# Mutations in a minibinder against adenylate kinase

An arginine on a helix of the target, adenylate kinase from Ditrysia, offered the 67-residue minibinder studied here both a positive charge and a long stem to rest against. Every structure and binding outcome below came from computation, and none from measurement.

Target sequence: MGCFYSRGLEEDLVYDMSPIRHLPVIFVNGVPGAGNQTVAQTISSITGYTMIRPGELVRAEAAKDTARGRLIADKLHAQEDIPEQLTVDLIKEAMLTQQEAKGFILVGFPKNPRMSNMFNRQVKWPEKIVALEVDNEVAATRLQNKLSELGRPESEINAARQIVREAAHKVKNVHKRFGGHVVTLDSSGNPKALATTLKEILSDTIEKSQKRPESPEPRPPTAVSAPAVAPLAMSSLPPEAPPAPTELADGEK

Starting binder: MKIKIDPNNPRDFIIAALKFSKNEEDFKEFIKLYGKKSKKGDELLSIIIKFFLQDDDFLEFLYFEKK

A model of the two together, with the target as the first chain:
């Protein structure tokens, strides 16, 4: 098998995901303005699972003086998409540094079917996808209100509707691929009812994680030479770029 | 003041934005400090804000708390 991603040679990075593959994974995805962070935080409070925020990982990497960081900054400046594999690699690295986690919650992920395919092939299938529903116009209004609060010009405020519409199209195609793994959640609901609903939705996933002290073999001595080109992945903590000042961009502050 | 940041440099501008992203008030200060300093700074600010709005994190809306 000439599979490039399972080799660990110089032509690509190969991550040994076996230490975390037994841990449950939940995706929380919805358009910008749907409340992905708030829902993910609620799930984390219920399950004890660790939140992974891909957007935060990308921004932190962009601040580094590395080839990867410069690539992200260049793509951002050119208003081009970063390679989807780069985002998935950052997620893998974050998961591997937190092997004592009870499970993982990927916030605002996946953004399109290609990212989900990459993650599924390279890591594992998620136990659940919590798909957030909100009227696209409501989500757009929320983004517009935030831009107005930031004093942004009307041209940027008016562009928010297109941002939501494009995201909704991509997210809809993700949901079609997962069928029975998808649970739809109305994210306009009462926060108290949200926690009860999430407990019911996740009951099976929680039971599986409690029964799974599988014997993951701790550290393979195998791939040491391969990860030398990714020093961040194995031993160093992510840089201490100022974390989001709050874990939620809600009124909790 | 400890770090010299050139807001016309894309990477330095990203670093500055991250430093001011602790909360909404800090980010408003970042916008004020860098938004009208130069034409390039204003363009980078627009790009950064659009980038932040596409991810569900610090600047995401407080949908569940505000109704």
């Amino acid at each position: 098998m000439g599979c490039f991603y399972s080799r660990g040679l110089e032509e690509d990075l190969v991550y040994d995901m076996s230490p975390i593959r037994h841990l449950p994974v939940i995706f929380v995805n919805g358009v910008p303005g749907a409340g992905n962070q708030t829902v993910a935080q609620t799930i984390s409070s219920i399950t004890g699972y660790t939140m992974i925020r891909p957007g935060e990982l990308v921004r932190a990497e962009a601040a580094k003086d590395t080839a990867r960081g410069r690539l992200i900054a260049d793509k951002l400046h050119a208003q081009e998409d970063i390679p989807e594999q780069l985002t998935v690699d950052l997620i893998k690295e974050a998961m591997l540094t937190q092997q004592e986690a009870k499970g993982f919650i990927l916030v605002g992920f996946p953004k399109n079917p290609r990212m989900s395919n990459m993650f599924n092939r390279q890591v594992k299938w998620p136990e659940k996808i919590v798909a957030l529903e909100v009227d696209n116009e409501v989500a757009a209004t929320r983004l517009q209100n935030k831009l107005s609060e930031l004093g942004r010009p009307e041209s940027e405020i008016n562009a928010a509707r297109q941002i939501v519409r494009e995201a909704a199209h991509k997210v809809k195609n993700v949901h079609k691929r997962f069928g029975g793994h998808v649970v739809t959640l109305d994210s306009s609901g009462n926060p108290k009812a949200l926690a009860t609903t999430l407990k019911e939705i996740l009951s099976d996933t929680i039971e599986k994680s409690q029964k799974r002290p599988e014997s993951p073999e701790p550290r393979p001595p195998t791939a040491v030479s391969a990860p030398a080109v990714a020093p961040l992945a194995m031993s160093s903590l992510p840089p201490e770029a100022p974390p989001a000042p709050t874990e939620l961009a809600d009124g909790e502050k | 003041m400890k770090i010299k940041i050139d807001p016309n440099n894309p990477r330095d501008f990203i670093i500055a934005a991250l430093k001011f992203s602790k909360n909404e008030e800090d980010f408003k200060e970042f916008i004020k400090l860098y938004g009208k300093k130069s034409k390039k700074g204003d363009e980078l600010l627009s790009i950064i804000i659009k980038f932040f709005l596409q991810d569900d994190d610090f600047l995401e809306f407080l949908y569940f708390e505000k109704k």

That arginine, Arg59, was met by binder Leu18, Phe52, Asp55 and Asp57. The binder's first helix lay along target Ala63, Ala73, Leu76 and His77, its second faced Lys146 and Leu150, and its third reached from Arg152 to Lys111. In each round, a script mutated the best design so far, called the incumbent. Mutations always refer to the binder.

## Around target Lys146, Leu150 and Arg152

Round 1 tested Ile31Val in the second helix, where the isoleucine had rested on target Leu150. The mutation likely made the binder neither tighter nor looser than the incumbent, which was retained. Valine still reached Leu150, and in a shifted pose binder Lys28 paired with target Glu149. A slightly smaller branched side chain apparently sufficed.

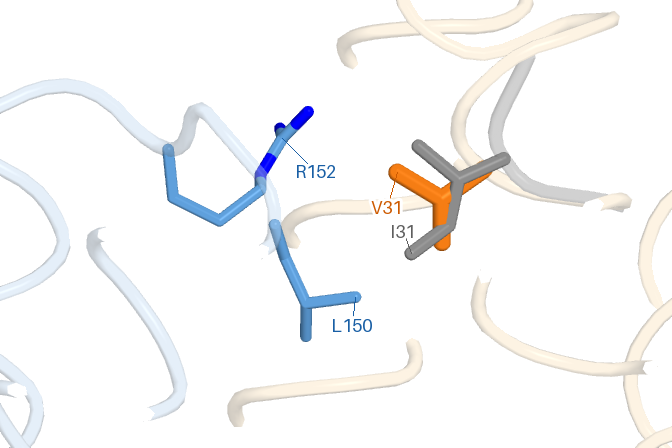
Ile31Val beside target Leu150 and Arg152, with the old side chain in gray, the new one in orange and target residues in blue. Dashes in these pictures mark polar contacts in a single prediction; the text follows the consensus of the predictions, so the two can differ.

Round 2 introduced Glu24His/Glu60Leu. Glu24 had formed a salt bridge with target Lys146 while lying near the like-charged Glu149, and Glu60, in the binder's tail loop, had grazed target Ala34, Gly35 and Asn36. The predicted consequence was greatly weakened binding, and the pair was discarded. The variant could not be placed reliably on the target. Both mutations removed a negative charge, but their effects could not be separated.

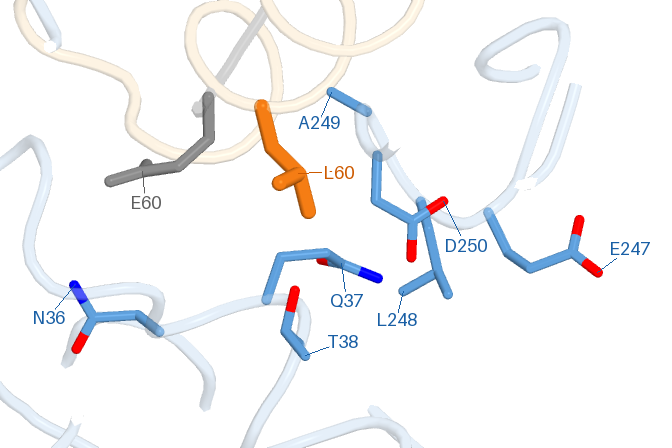
Glu60Leu near target Asn36, Gln37 and Thr38, with the variant laid onto the earlier design's pose.

Round 3 made Leu45Gly/Ser46Lys in the third helix. Leu45 had leaned on target Arg152, and Ser46 had hydrogen-bonded to Arg152 and Glu156. The change was expected to weaken binding severely and was dropped. No dependable pose emerged. Glycine may have loosened the helix and removed packing, or lysine may have been crowded and repelled by Arg152.

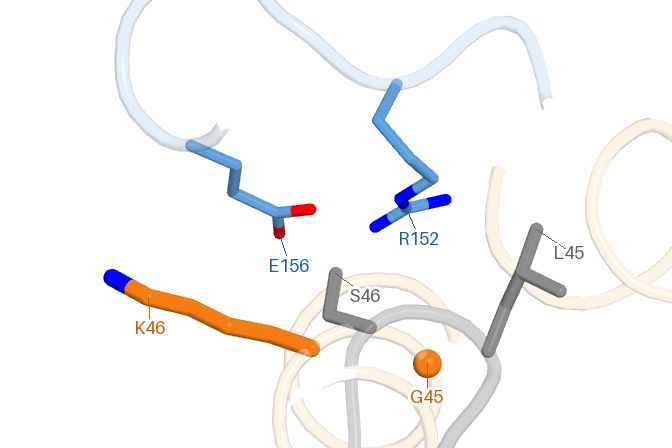
Leu45Gly/Ser46Lys beside target Arg152 and Glu156.

## From target Arg59 to the loop at Asn36

Round 4 examined Phe52Tyr, whose original ring had lain against target Arg59. The variant brought no predicted gain or loss, so the incumbent stood. Tyrosine kept the contact, presumably because either aromatic ring could lie along the arginine.

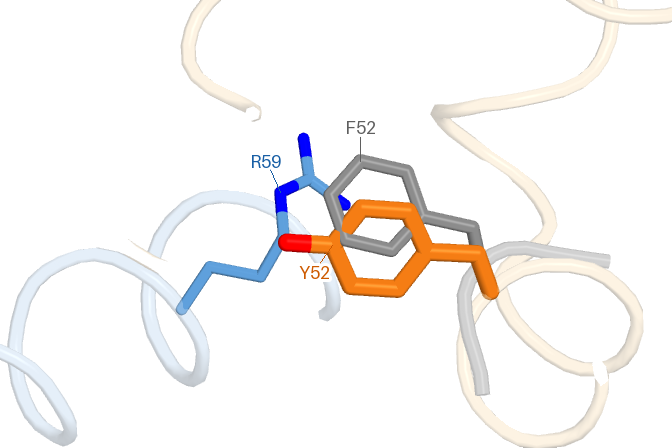
Phe52Tyr beside target Arg59.

Round 5 combined Lys28Phe/Glu60Ser. Lys28 had only brushed target Glu149 and Leu150, as Glu60 had the loop around Gly35. In the model, the pair rendered the binder neither more nor less potent at binding, and it was not adopted. The pose shifted, Ser60 skimmed target Gln37, and Phe28 settled on Leu150 while binder Phe27 left it. One ring seemed simply to have replaced another.

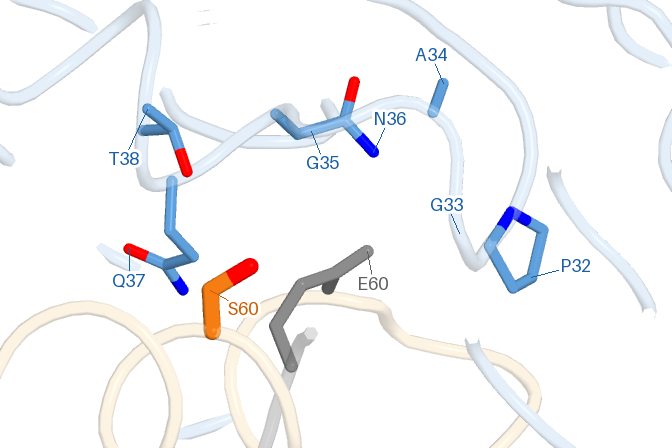
Glu60Ser beside the target stretch from Pro32 to Thr38.

## The binder's third helix and tail

Round 6 tested Ile49Tyr, at a third-helix position that had pressed against target Arg152. Compared with the incumbent, the mutation was predicted to reduce affinity sharply, and it was rejected. The complex had no trustworthy pose. A long, rigid ring may have fitted poorly where the compact isoleucine had sat.

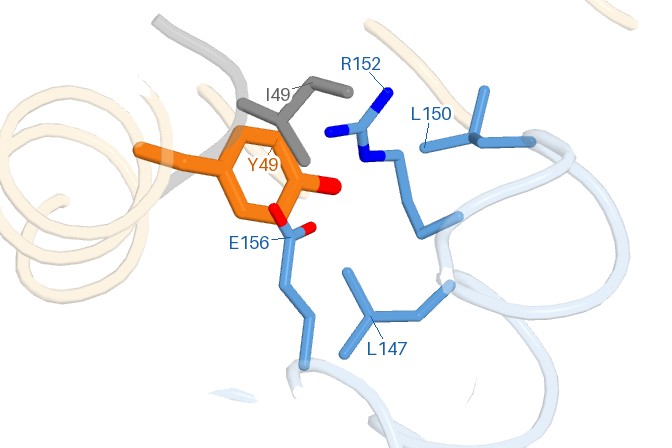
Ile49Tyr among target Leu147, Leu150, Arg152 and Glu156.

Round 7 introduced Ser21Ala/Asp56Asn/Phe58Pro. Asp56 had hydrogen-bonded to target Asn36, including its backbone, whereas Ser21 and Phe58 had no persistent partners. The set likely left binding about as tight as before and was set aside. In a shifted pose, Asn56 lay loosely by target Val107 and Gly108, Pro58 grazed Gln37, and Ala21 made no lasting contact. The bonds to Asn36 thus appeared dispensable in this combination.

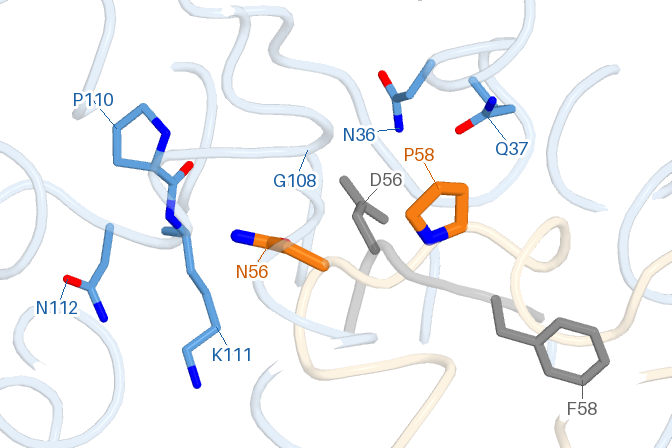
Asp56Asn/Phe58Pro near target Asn36, Gln37, Gly108 and Lys111, with the old binder laid onto the new pose.

Round 8 made Leu62Asp in the tail, where the leucine had no consistent target contact. The computed consequence was strengthened binding, and the variant became the incumbent. Asp62 had no consistent contact either. Elsewhere, binder Lys19 met target Ala63, and binder Arg11 lay against target Arg70 despite their like charges. Replacing an unused hydrophobic group may have helped the tail settle, but the contacts did not explain the gain.

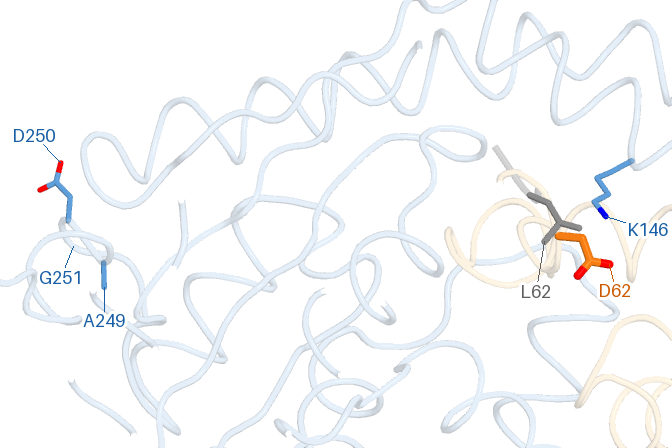
Leu62Asp with target Lys146, Ala249, Asp250 and Gly251.

## The binder's second helix

Round 9 tested Phe27Arg, where the ring had touched target Leu150 only lightly. The mutation was expected to weaken binding greatly and was discarded. Arg27 sat near target Lys146, the pose shifted, and the first helix rearranged its contacts, with binder Ile14 leaving target His77. Charge repulsion was a plausible cause, as was the loss of a ring that may have supported the binder's own fold.

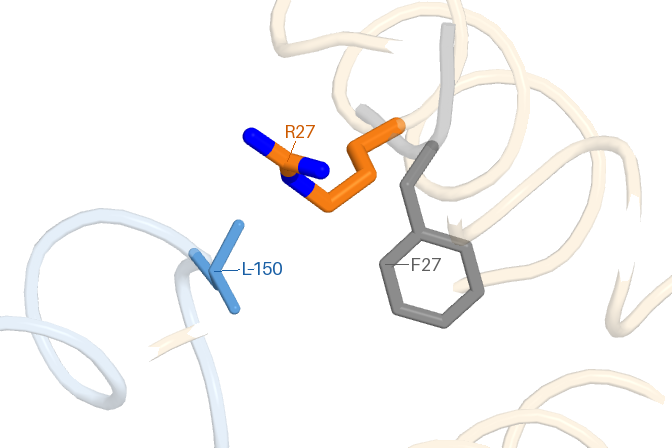
Phe27Arg beside target Leu150.

Round 10 paired Glu24Val/Lys28Met. Glu24 had bridged to target Lys146 near Glu149, and Lys28 now rested on Leu150. The variant was predicted to bind about as well as the incumbent, which stayed. Val24 had no stable partner, Met28 skimmed Glu149 and Leu150, and binder Leu59 moved against Lys146. The salt bridge appeared expendable here, so its loss alone was an unlikely explanation for round 2.

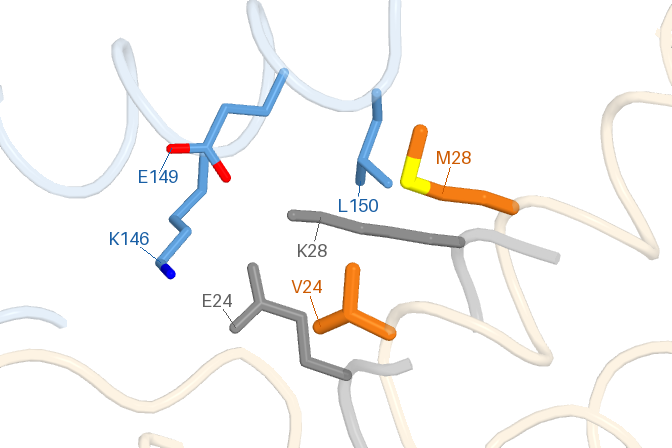
Glu24Val/Lys28Met facing target Lys146, Glu149 and Leu150.

## The third helix and the binder's loops

Round 11 introduced Asp55Met/Phe61Leu. Asp55, at the end of the third helix, had lain on target Gly55 and formed a salt bridge with Arg59, while Phe61 had no regular contact. The pair rendered the binder more potent in the prediction and was carried forward. Met55 covered target Gly55 and Val58, and Leu61 reached Lys146. Binder Asp56 gained a salt bridge with target Lys111 and the Ser21 backbone bonded to Arg59, although Ser46 lost its hydrogen bonds. Added nonpolar contact may have outweighed the lost polar bonds, but neither mutation was tested alone.

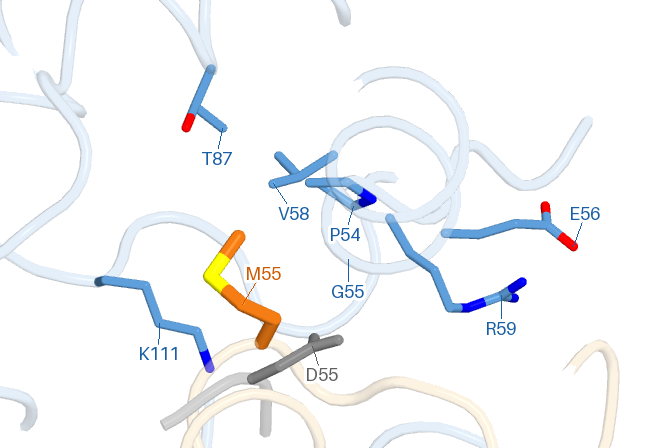
Asp55Met among target Gly55, Val58, Arg59 and Lys111.

Round 12 combined Phe27Glu/Ile49Tyr/Phe51Tyr. Phe27 had contacted target Leu150, Ile49 had contacted Leu150 and Arg152, and Phe51 had nestled among Val58, Arg59, Leu76 and Ile82. Relative to the incumbent, the set was predicted to reduce affinity sharply and was rejected. Glu27 only brushed Leu150, Tyr49 kept its neighbours, and Tyr51 kept all but Arg59. The bridge from binder Asp56 to target Lys111 disappeared. Ile49Tyr was a suspect, given round 6, but losing the ring at 27 or adding a hydroxyl among nonpolar groups at 51 could also have contributed.

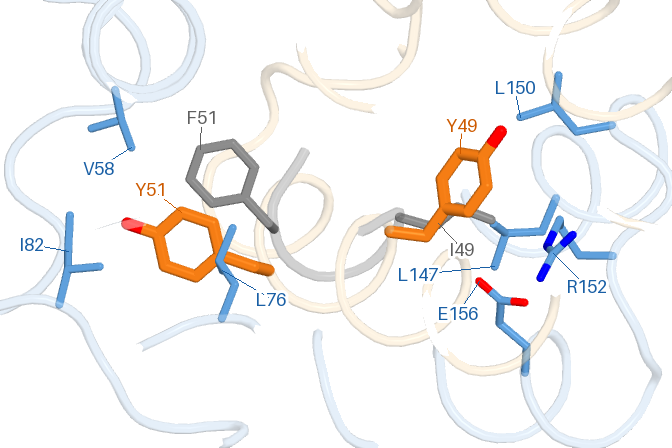
Ile49Tyr/Phe51Tyr with target Val58, Leu76, Ile82, Leu150 and Arg152.

Round 13 tested Tyr63Gly in the tail, where tyrosine had rested on target Arg142 and hydrogen-bonded to its backbone. The mutation likely made the binder neither tighter nor looser, and tyrosine was retained. Glycine scarcely reached Arg142, suggesting that the ring's contacts had contributed little.

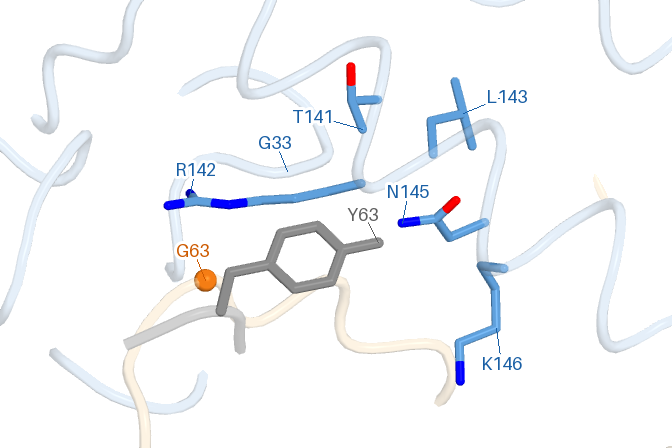
Tyr63Gly near target Arg142, Asn145 and Lys146.

Round 14 made Ser46Gly/Leu53Ile/Glu60Asp. Ser46 by then only grazed target Arg152 and Glu156, Leu53 lightly touched Pro32, and Glu60 had no lasting partner. The modelled consequence was strengthened binding, and the variant replaced the incumbent. Ile53 fitted against target Pro32, Leu143 and Leu147, whereas Gly46 remained marginal and Asp60 brushed Lys146. Binder Asp62 now hydrogen-bonded to the backbone of target Gly35. Better filling of a hydrophobic patch by isoleucine was an attractive explanation, though it was not isolated.

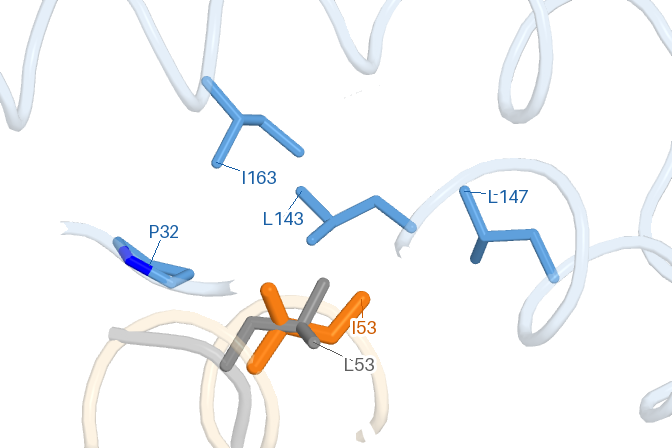
Leu53Ile among target Pro32, Leu143, Leu147 and Ile163.

Round 15 introduced Ser21Ala/Lys22Glu/Glu25Asp around the loop between the first two helices. The Ser21 backbone had bonded to target Arg59, Lys22 had grazed that arginine, and Glu25 had no steady partner. The set was expected to weaken binding and was dropped. The pose shifted, Ala21 and Glu22 only skimmed Arg59, and Asp25 stayed unengaged. Binder Ile14 and Ile15 both left target Ala73. An altered loop may have displaced the first helix. Ser21Ala had been tolerated in round 7, but in different company and before the backbone bond formed.

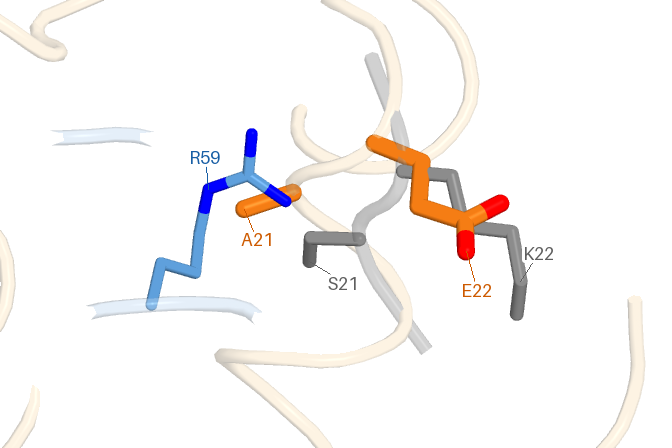
Ser21Ala/Lys22Glu beside target Arg59.

## The whole interface

The best design came from round 14 and carried Ser46Gly/Leu53Ile/Asp55Met/Glu60Asp/Phe61Leu/Leu62Asp. It was predicted to bind far better than the starting binder, with a confidently modelled interface.

Final binder: MKIKIDPNNPRDFIIAALKFSKNEEDFKEFIKLYGKKSKKGDELLGIIIKFFIQMDDFLDLDYFEKK

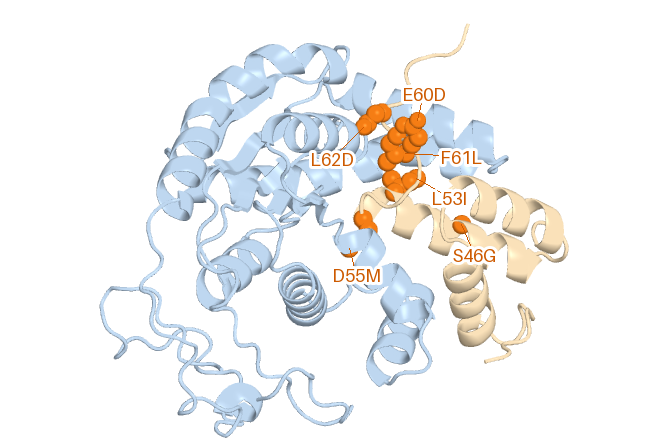
The final complex, with the target in pale blue, the binder in pale orange and side chains that differ from the start as orange spheres.

The predictions favored a nonpolar centre on the binder's third helix: compact Ile49 against target Leu150 and Arg152, Phe51 against Val58 and Leu76, either phenylalanine or tyrosine at 52 against Arg59, and Ile53 against Pro32, Leu143 and Leu147. Met55 over target Gly55 and Leu61 by Pro32 and Lys146 extended this surface, although they, like Ile53, were favored only in combinations. Binder Ile14, Ile15 and Leu18, never mutated, covered the target from Arg59 to His77.

Acidic residues suited the tail, where binder Asp56 paired with target Lys111, Asp57 with Arg59, and Asp62 eventually bonded to Gly35 and Thr38. Binder positions 28, 31 and 63 tolerated the substitutions tried. The predictions argued most clearly against tyrosine at 49 and arginine at 27 and, with the cause unresolved, against glutamate at 27, Glu24His/Glu60Leu, Leu45Gly/Ser46Lys and Ser21Ala/Lys22Glu/Glu25Asp.